# Designing a minibinder for LSm5

A surface that mixes oily side chains, charges of both signs and exposed backbone poses a chemical problem: a binder must cover the greasy parts while giving partners to the polar groups it takes out of water. The site here is such a surface, on fungal U6 snRNA-associated Sm-like protein LSm5. All structures and effects described below come from computation, and none was measured in an experiment.

The target sequence: MIELLDRSIGNRIKVILKADREFCGVLCGFDDFVNIVLEDVTEIFTNQEGRHECKLSRVLLNGNNICMIIPE

The starting binder, a helical protein of 94 residues: MVTKEEIIKKLVEVVEKAGEIPGLISDKHVEEIKAFIEKAIANTDDKEYILGIIDMQIFLLETLEEDIEDPGDKELIRKLKKELRELYEEFKSQ

Modelled complex:
Amino acid sequence: MIELLDRSIGNRIKVILKADREFCGVLCGFDDFVNIVLEDVTEIFTNQEGRHECKLSRVLLNGNNICMIIPE
Amino acid sequence: MVTKEEIIKKLVEVVEKAGEIPGLISDKHVEEIKAFIEKAIANTDDKEYILGIIDMQIFLLETLEEDIEDPGDKELIRKLKKELRELYEEFKSQ
Repeated sequence: MIELLDRSIGNRIKVILKADREFCGVLCGFDDFVNIVLEDVTEIFTNQEGRHECKLSRVLLNGNNICMIIPE
Repeated sequence: MVTKEEIIKKLVEVVEKAGEIPGLISDKHVEEIKAFIEKAIANTDDKEYILGIIDMQIFLLETLEEDIEDPGDKELIRKLKKELRELYEEFKSQ
């Protein structure tokens, strides 16, 4: 996993979380627990009202909630 | 010897089985993860990168297991994690 994240620093990635939540943004950094800092972020989630987007400047994602990381 | 094709097949099978558990991963995300696995492994000969992808899928299953209440579904996830750890060690050793 560390090699995959190292290659992705400075690139846009998608982070899939529990409960059909996802964040897309530029990977700035990560730690050994897979806590992740993204910049220039779009948060996407789906509820009973449909699909929603939210723009964020920077977000810290807790590794405990992360399901998958998709580079690019 | 474990081939890239066998690794892809196993990783895809695992995410499909996890996706069968209701409310855990959306079908959209299952398809995105499958597409990533196929593309990423087919386009590399970097052993450490491929091991990293396997390890990420073990991490996925660990994250999902914490939210599973049904004992049968928990056991399925634990079995899938064991299979991925065996694949990881087999590929690492060759």

Each mutant is built from the running best, initially the starting binder, and replaces it only if predicted to bind more tightly. All swaps are in the binder.

## 1. E32K and F59I

What happens with a charge reversal in helix 2, E32K, and a smaller hydrophobe in helix 3, F59I?

Result: The mutant is predicted to bind more weakly. Binder E32 forms a salt bridge with target K14 while sitting near target E22; lysine exchanges the attraction and the repulsion. Binder F59 covers target M1, V34, G63 and I66, whereas isoleucine reaches only M1. That lost coverage may contribute.

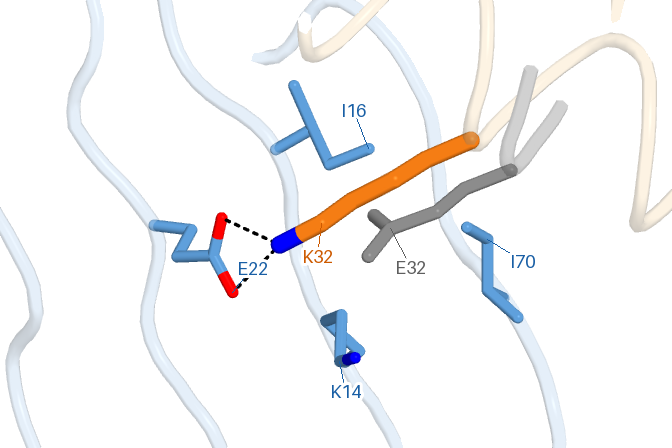
E32K near target K14, I16, E22 and I70, with the old side chain gray, the new one orange and target residues blue. The close-ups each come from a single predicted structure, whose polar contacts are dashed; the discussion ignores those that don't recur across predictions.

## 2. L24Y and K28F

How do two aromatic swaps fare, L24Y in a loop and K28F in helix 2?

Result: They are expected to reduce affinity. Binder L24 has no lasting target contact, and tyrosine only grazes target A19 and C67. Phenylalanine removes binder K28's repulsion with target K14 and R51, but also its salt bridge to target E22, and finds no replacement partner.

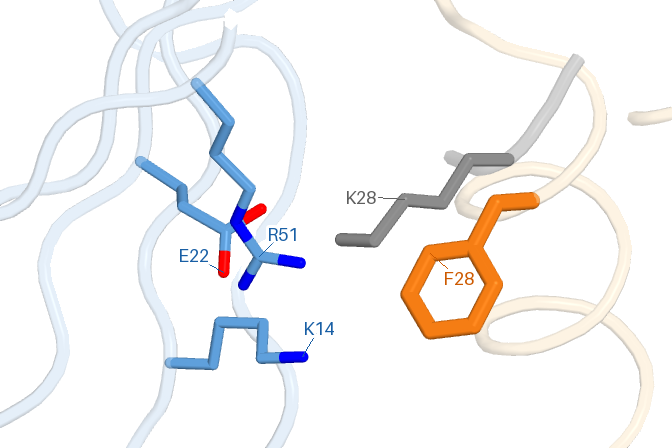
K28F with target K14, E22 and R51.

## 3. E32H and T63S

What follows from E32H in helix 2 together with T63S in helix 3?

Result: The pair is predicted to diminish binding sharply, and the complex cannot be modelled reliably. In the running best, binder E32 pairs with target K14, while binder T63 rests against target K18, N65 and I66 and hydrogen-bonds to the I66 backbone. Histidine lacks the negative charge and serine lacks a methyl group; either could matter.

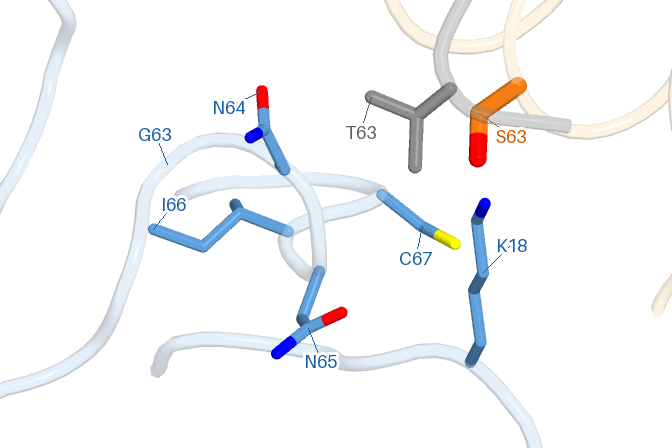
T63S with target K18 and G63 through C67.

## 4. H29Y and E66D

What does a larger ring, H29Y, do alongside a shorter acid, E66D?

Result: Weaker binding is predicted. Like the histidine, binder Y29 lies against target I16 and D20 and hydrogen-bonds to target E22. Binder D66 loses the glutamate's salt bridge to target K18, probably for lack of reach, making it the more visible suspect.

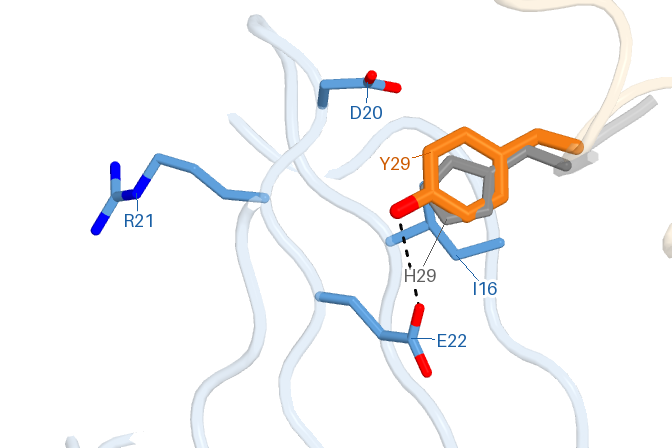
H29Y with target I16, D20, R21 and E22.

## 5. K28W and E32F

What if two charges in helix 2 become aromatic, through K28W and E32F?

Result: Affinity is expected to fall steeply, with no trustworthy placement of the binder. Binder K28 and E32 ordinarily pair with target E22 and K14, respectively. Neither ring can form a salt bridge, which suggests that this charged patch is poorly served by hydrophobic bulk.

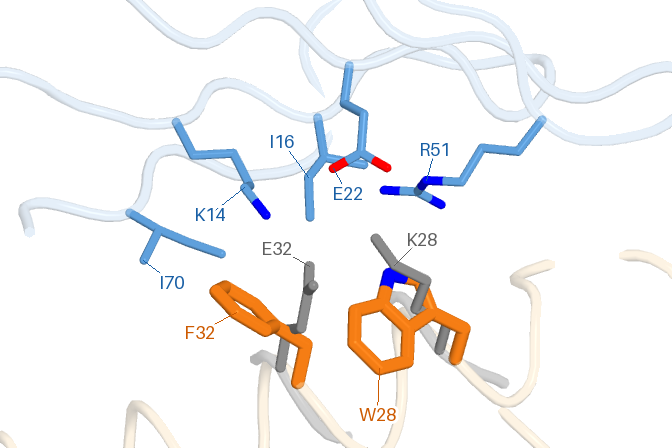
E32F and K28W with target K14, I16, E22, R51 and I70.

## 6. F59K and L60M

How do the neighboring swaps F59K and L60M in helix 3 affect binding?

Result: The mutant is predicted to bind more tightly and becomes the running best. Binder K59 covers less than the phenylalanine did, but stays against target M1 and adds a hydrogen bond to the target G63 backbone. Lysine plausibly suits this spot by offering a greasy stem with a hydrogen-bond donor at its tip. Binder M60 keeps the leucine's contact with target C67, and may share the credit.

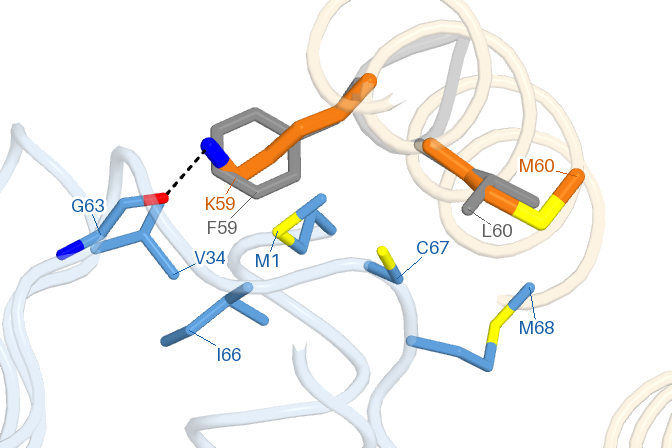
F59K and L60M with target M1, V34, G63, I66, C67 and M68.

## 7. F36Y and T63R

What comes of adding a hydroxyl with F36Y and a long cation with T63R?

Result: These swaps are predicted to diminish binding. Binder Y36 retains the phenylalanine's contacts with target I70 and P71 but loses target L4. Binder R63 keeps the threonine's hydrogen bond to the target I66 backbone and adds others, including to target G63 and N64. Those extra bonds may not repay the cost of confining a flexible charge near target K18.

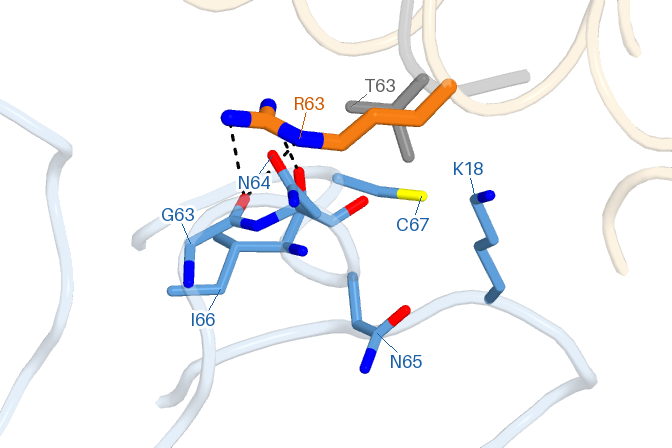
T63R with target K18 and G63 through C67.

## 8. G52D and D55Q

What is the effect of G52D and D55Q, about a turn apart in helix 3?

Result: They are expected to enhance affinity, and both join the running best. Binder G52 offers only a backbone hydrogen bond to target M1. Aspartate lies against M1 and hydrogen-bonds to the backbone of target M1, I2, E3 and L4. A helix's first turn exposes unpaired NH groups, so the carboxylate probably caps the target helix that starts here. Binder Q55 also bonds to the target M1 backbone, where D55 only brushed that residue.

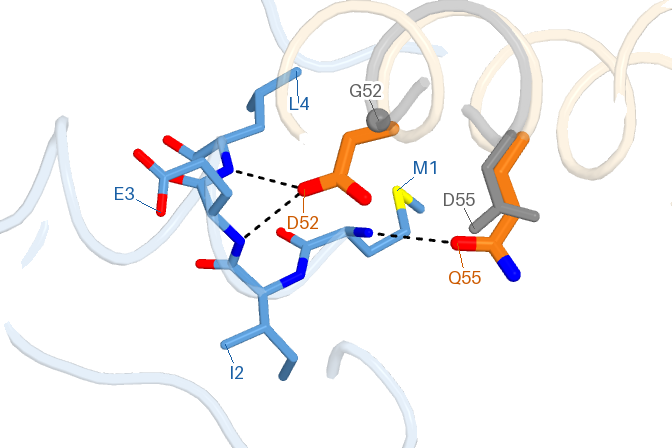
G52D and D55Q with target M1, I2, E3 and L4.

## 9. I33P and K59W

How does the binder respond to I33P in helix 2 and K59W in helix 3?

Result: It is predicted to bind far more weakly. Binder I33 touches target I16 and M68; proline trades I16 for target I70 and, lacking a backbone NH, may distort its own helix. Binder W59 spreads over target M1, V34, G63, I66 and I69 but gives up the lysine's hydrogen bond to the G63 backbone.

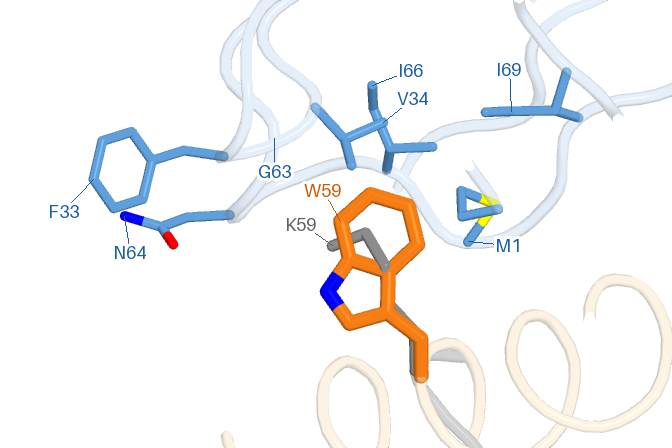
K59W with target M1, F33, V34, G63, N64, I66 and I69.

## 10. D52L and T63I

What happens when D52L and T63I replace polar groups with hydrocarbon?

Result: A large drop in affinity is expected. Binder L52 touches target E3 and L4 but cannot cap their helix, and binder Q55 loses its bond to target M1. Binder I63 meets target K18 and C67 without the threonine's hydrogen bond to target I66. Both swaps probably leave target backbone groups short of partners.

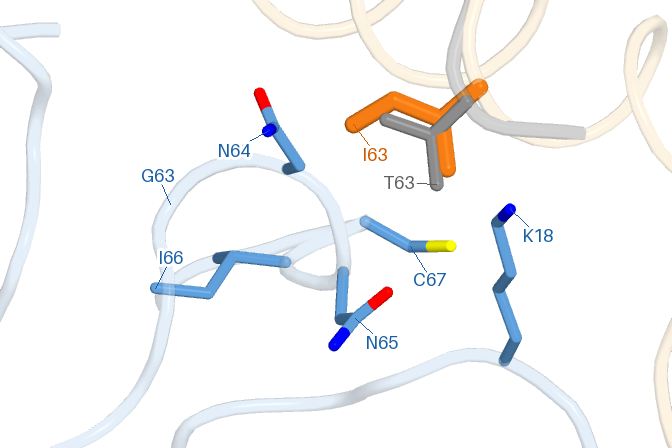
T63I with target K18 and G63 through C67.

## 11. K59E and E66K

What if two charges in helix 3 trade places, through K59E and E66K?

Result: The exchange is predicted to diminish binding greatly. Binder E59 cannot donate the lysine's hydrogen bond to target G63, leaves target V34 and I66, and hardly reaches target M1. Binder K66 forfeits the salt bridge to target K18. Net charge is unchanged, so the placement of charge appears to matter.

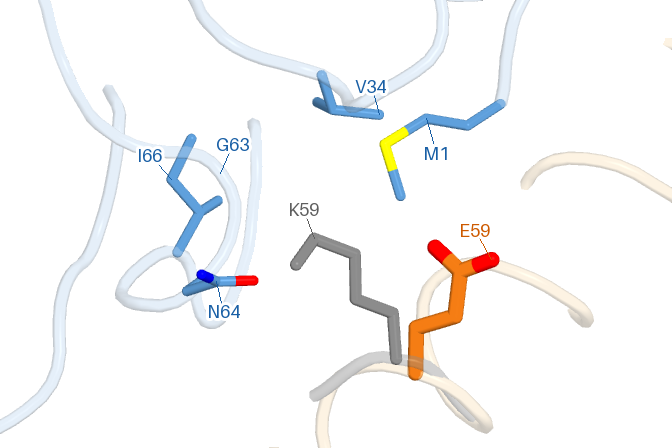
K59E with target M1, V34, G63, N64 and I66.

## 12. F36A and D67L

How does the design fare with F36A in helix 2 and D67L in helix 3?

Result: Much weaker binding is predicted, and the binder's position becomes uncertain. Alanine removes the ring that covers target I70 and P71, while leucine removes the carboxylate that pairs with target K18. Either loss could unsettle the interface.

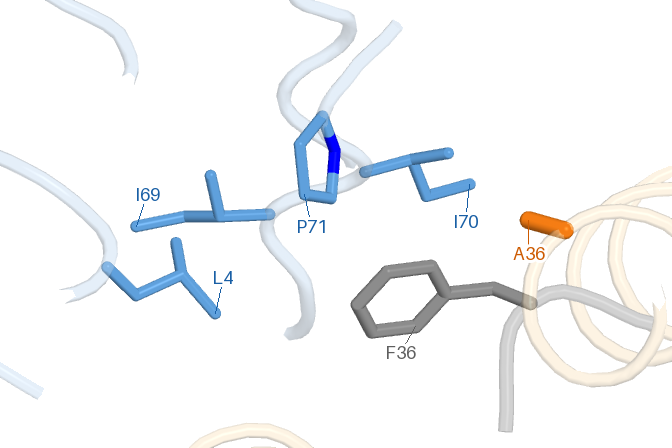
F36A with target L4, I69, I70 and P71.

## 13. Y49E and D52A

What follows when helix 3 gains an acid through Y49E and loses one through D52A?

Result: The mutant is expected to have reduced affinity. Binder Y49 lies across target E3, L4 and R7. Glutamate gives this up for a salt bridge to R7, but binder D46 loses its own bridge to that arginine. Binder A52 only skims target M1, leaving the target helix without its cap.

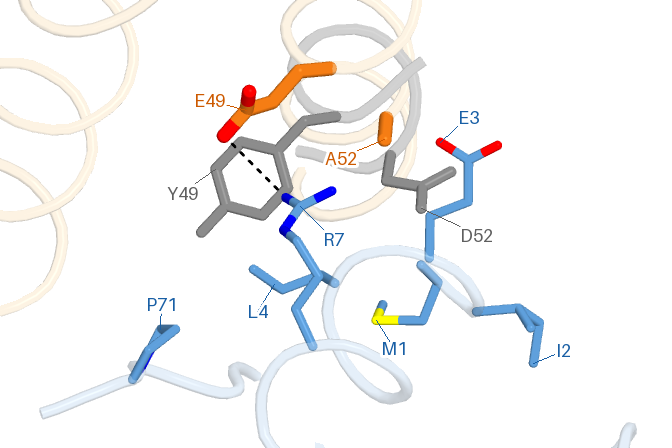
D52A and Y49E with target M1 through L4, R7 and P71.

## 14. Q55L and T63Y

What do Q55L and T63Y, both in helix 3, do to binding?

Result: They are predicted to diminish it. Binder L55 loses the glutamine's hydrogen bond to target M1. Binder Y63 touches more of the target than threonine does and bonds to the target N65 backbone instead of I66. Meanwhile binder K59 loses its bond to target G63 and its contacts with target V34 and I66, perhaps crowded out by the ring.

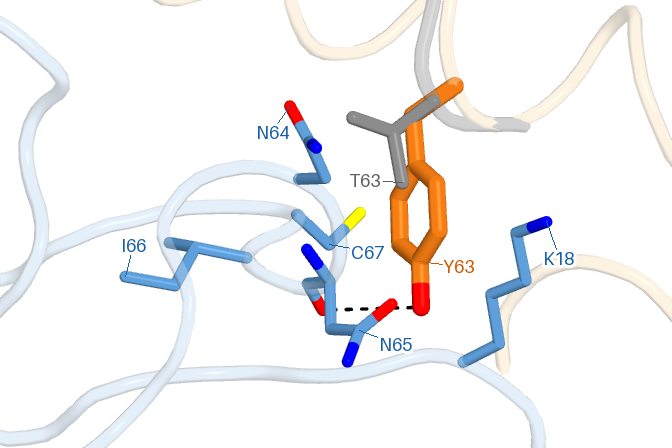
T63Y with target K18 and N64 through C67.

## 15. H29Y and D67Q

What happens when H29Y is paired with the amide swap D67Q?

Result: This mutant is predicted to bind more weakly. Binder Y29 preserves the histidine's contacts and also leans on target E22. Binder Q67 still touches target K18 but cannot form the aspartate's salt bridge. As in mutant 4, a bridge to K18 is lost, although H29Y could contribute in both cases.

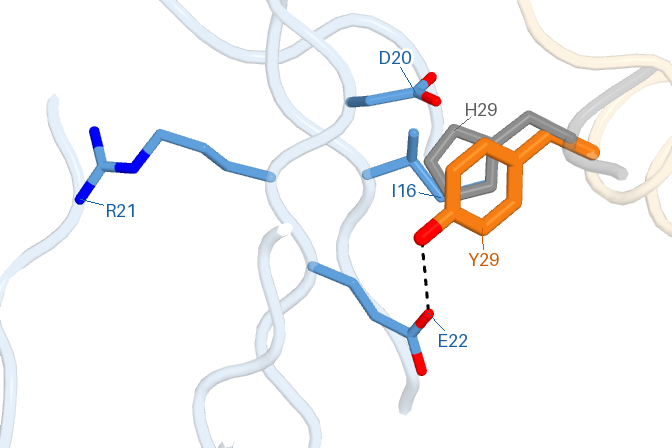
H29Y with target I16, D20, R21 and E22.

## 16. Q57I and R78E

What is the effect of Q57I in helix 3 with R78E in helix 4?

Result: Predicted binding is essentially unchanged, so the running best stays. Neither original residue holds a target contact, nor does binder E78. Binder I57 reaches target M68, and binder K59 gains a bond to the target I66 backbone. These gains may be offset as K59 loses hydrophobic contacts and binder Q55 loses its bond to target M1.

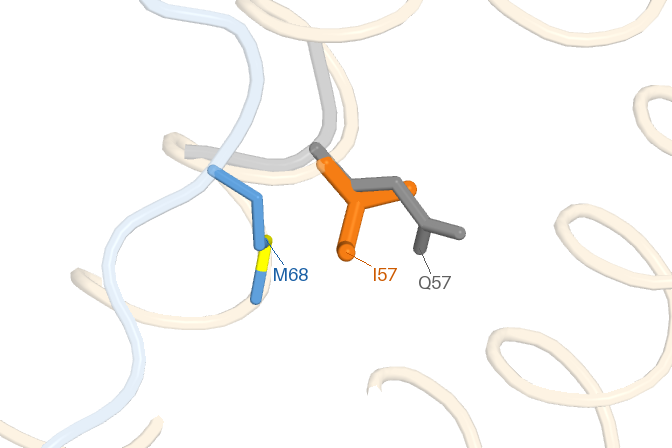
Q57I with target M68.

## 17. D52A and M60F

How does D52A fare alongside the aromatic swap M60F?

Result: Together they are expected to reduce affinity severely. Binder F60 extends the methionine's contact with target C67 to target I66, M68 and I69. Binder A52 touches target L4 but loses the aspartate's backbone hydrogen bonds. Every mutant that removes D52 is predicted to bind more weakly, which points to the cap, though the ring may add strain.

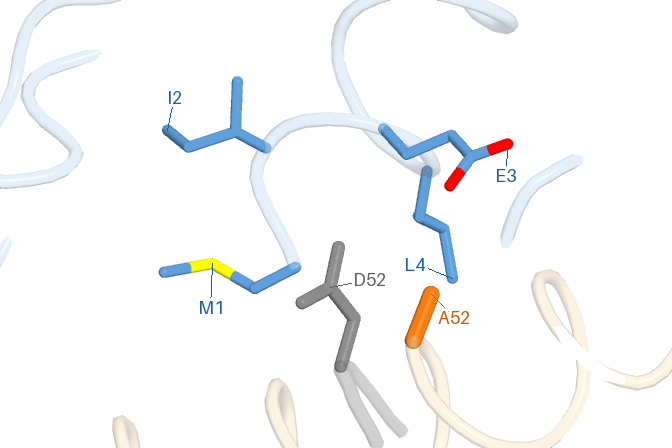
D52A with target M1, I2, E3 and L4.

## 18. L11G and I25L

What comes of L11G in helix 1 and I25L in a loop?

Result: The pair is predicted to boost binding and enters the running best. Neither position holds a target contact before or after. Binder K59 exchanges its nonpolar contact with target I66 for a hydrogen bond to that residue's backbone, but the contacts do not clearly explain the gain.

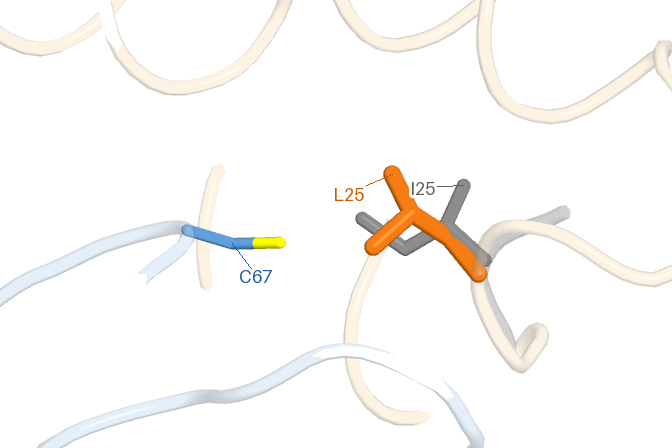
I25L with target C67.

## What this target wants from a binder

The best design overall is mutant 18, which carries L11G, I25L, G52D, D55Q, F59K and L60M. Its interface is modelled with confidence, and it is predicted to bind far more tightly than the starting binder.

Its sequence: MVTKEEIIKKGVEVVEKAGEIPGLLSDKHVEEIKAFIEKAIANTDDKEYILDIIQMQIKMLETLEEDIEDPGDKELIRKLKKELRELYEEFKSQ

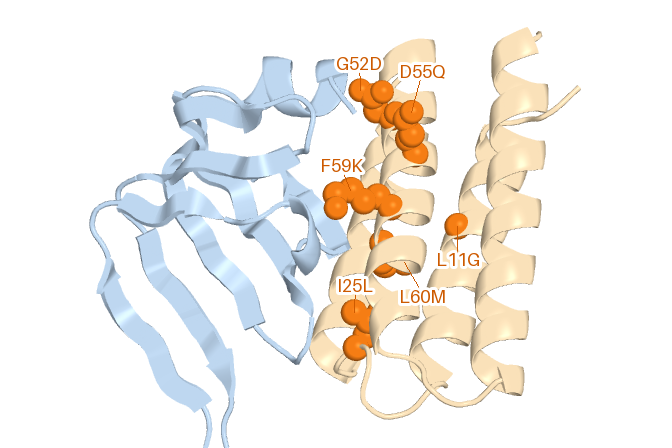
The final complex, with the target pale blue, the binder pale orange and side chains that differ from the start as orange spheres.

Because the swaps come in pairs, preferences at single positions are inferences. The predictions favor polar side chains that meet exposed target backbone: binder D52 capping target M1 through L4, Q55 bonding to target M1, K59 to target G63 and I66, and a compact T63 to target I66.

Hydrophobic coverage comes from binder I33, F36, Y49, M56, M60 and L64, over target L4, I16 and C67 through P71. Around it, the predictions favor matched charges: binder E66 and D67 for target K18, K28 for target E22, E32 for target K14, and D46 for target R7. Binder H29 adds a hydrogen bond to target E22.

The predictions argue against removing the aspartate at binder position 52, giving up the salt bridges to target K18, placing aromatics at binder positions 28 and 32, or putting proline in binder helix 2. They also caution against bulk for its own sake: mutants with larger side chains at binder positions 59, 60 or 63 can touch more of the target and still be predicted to bind more weakly.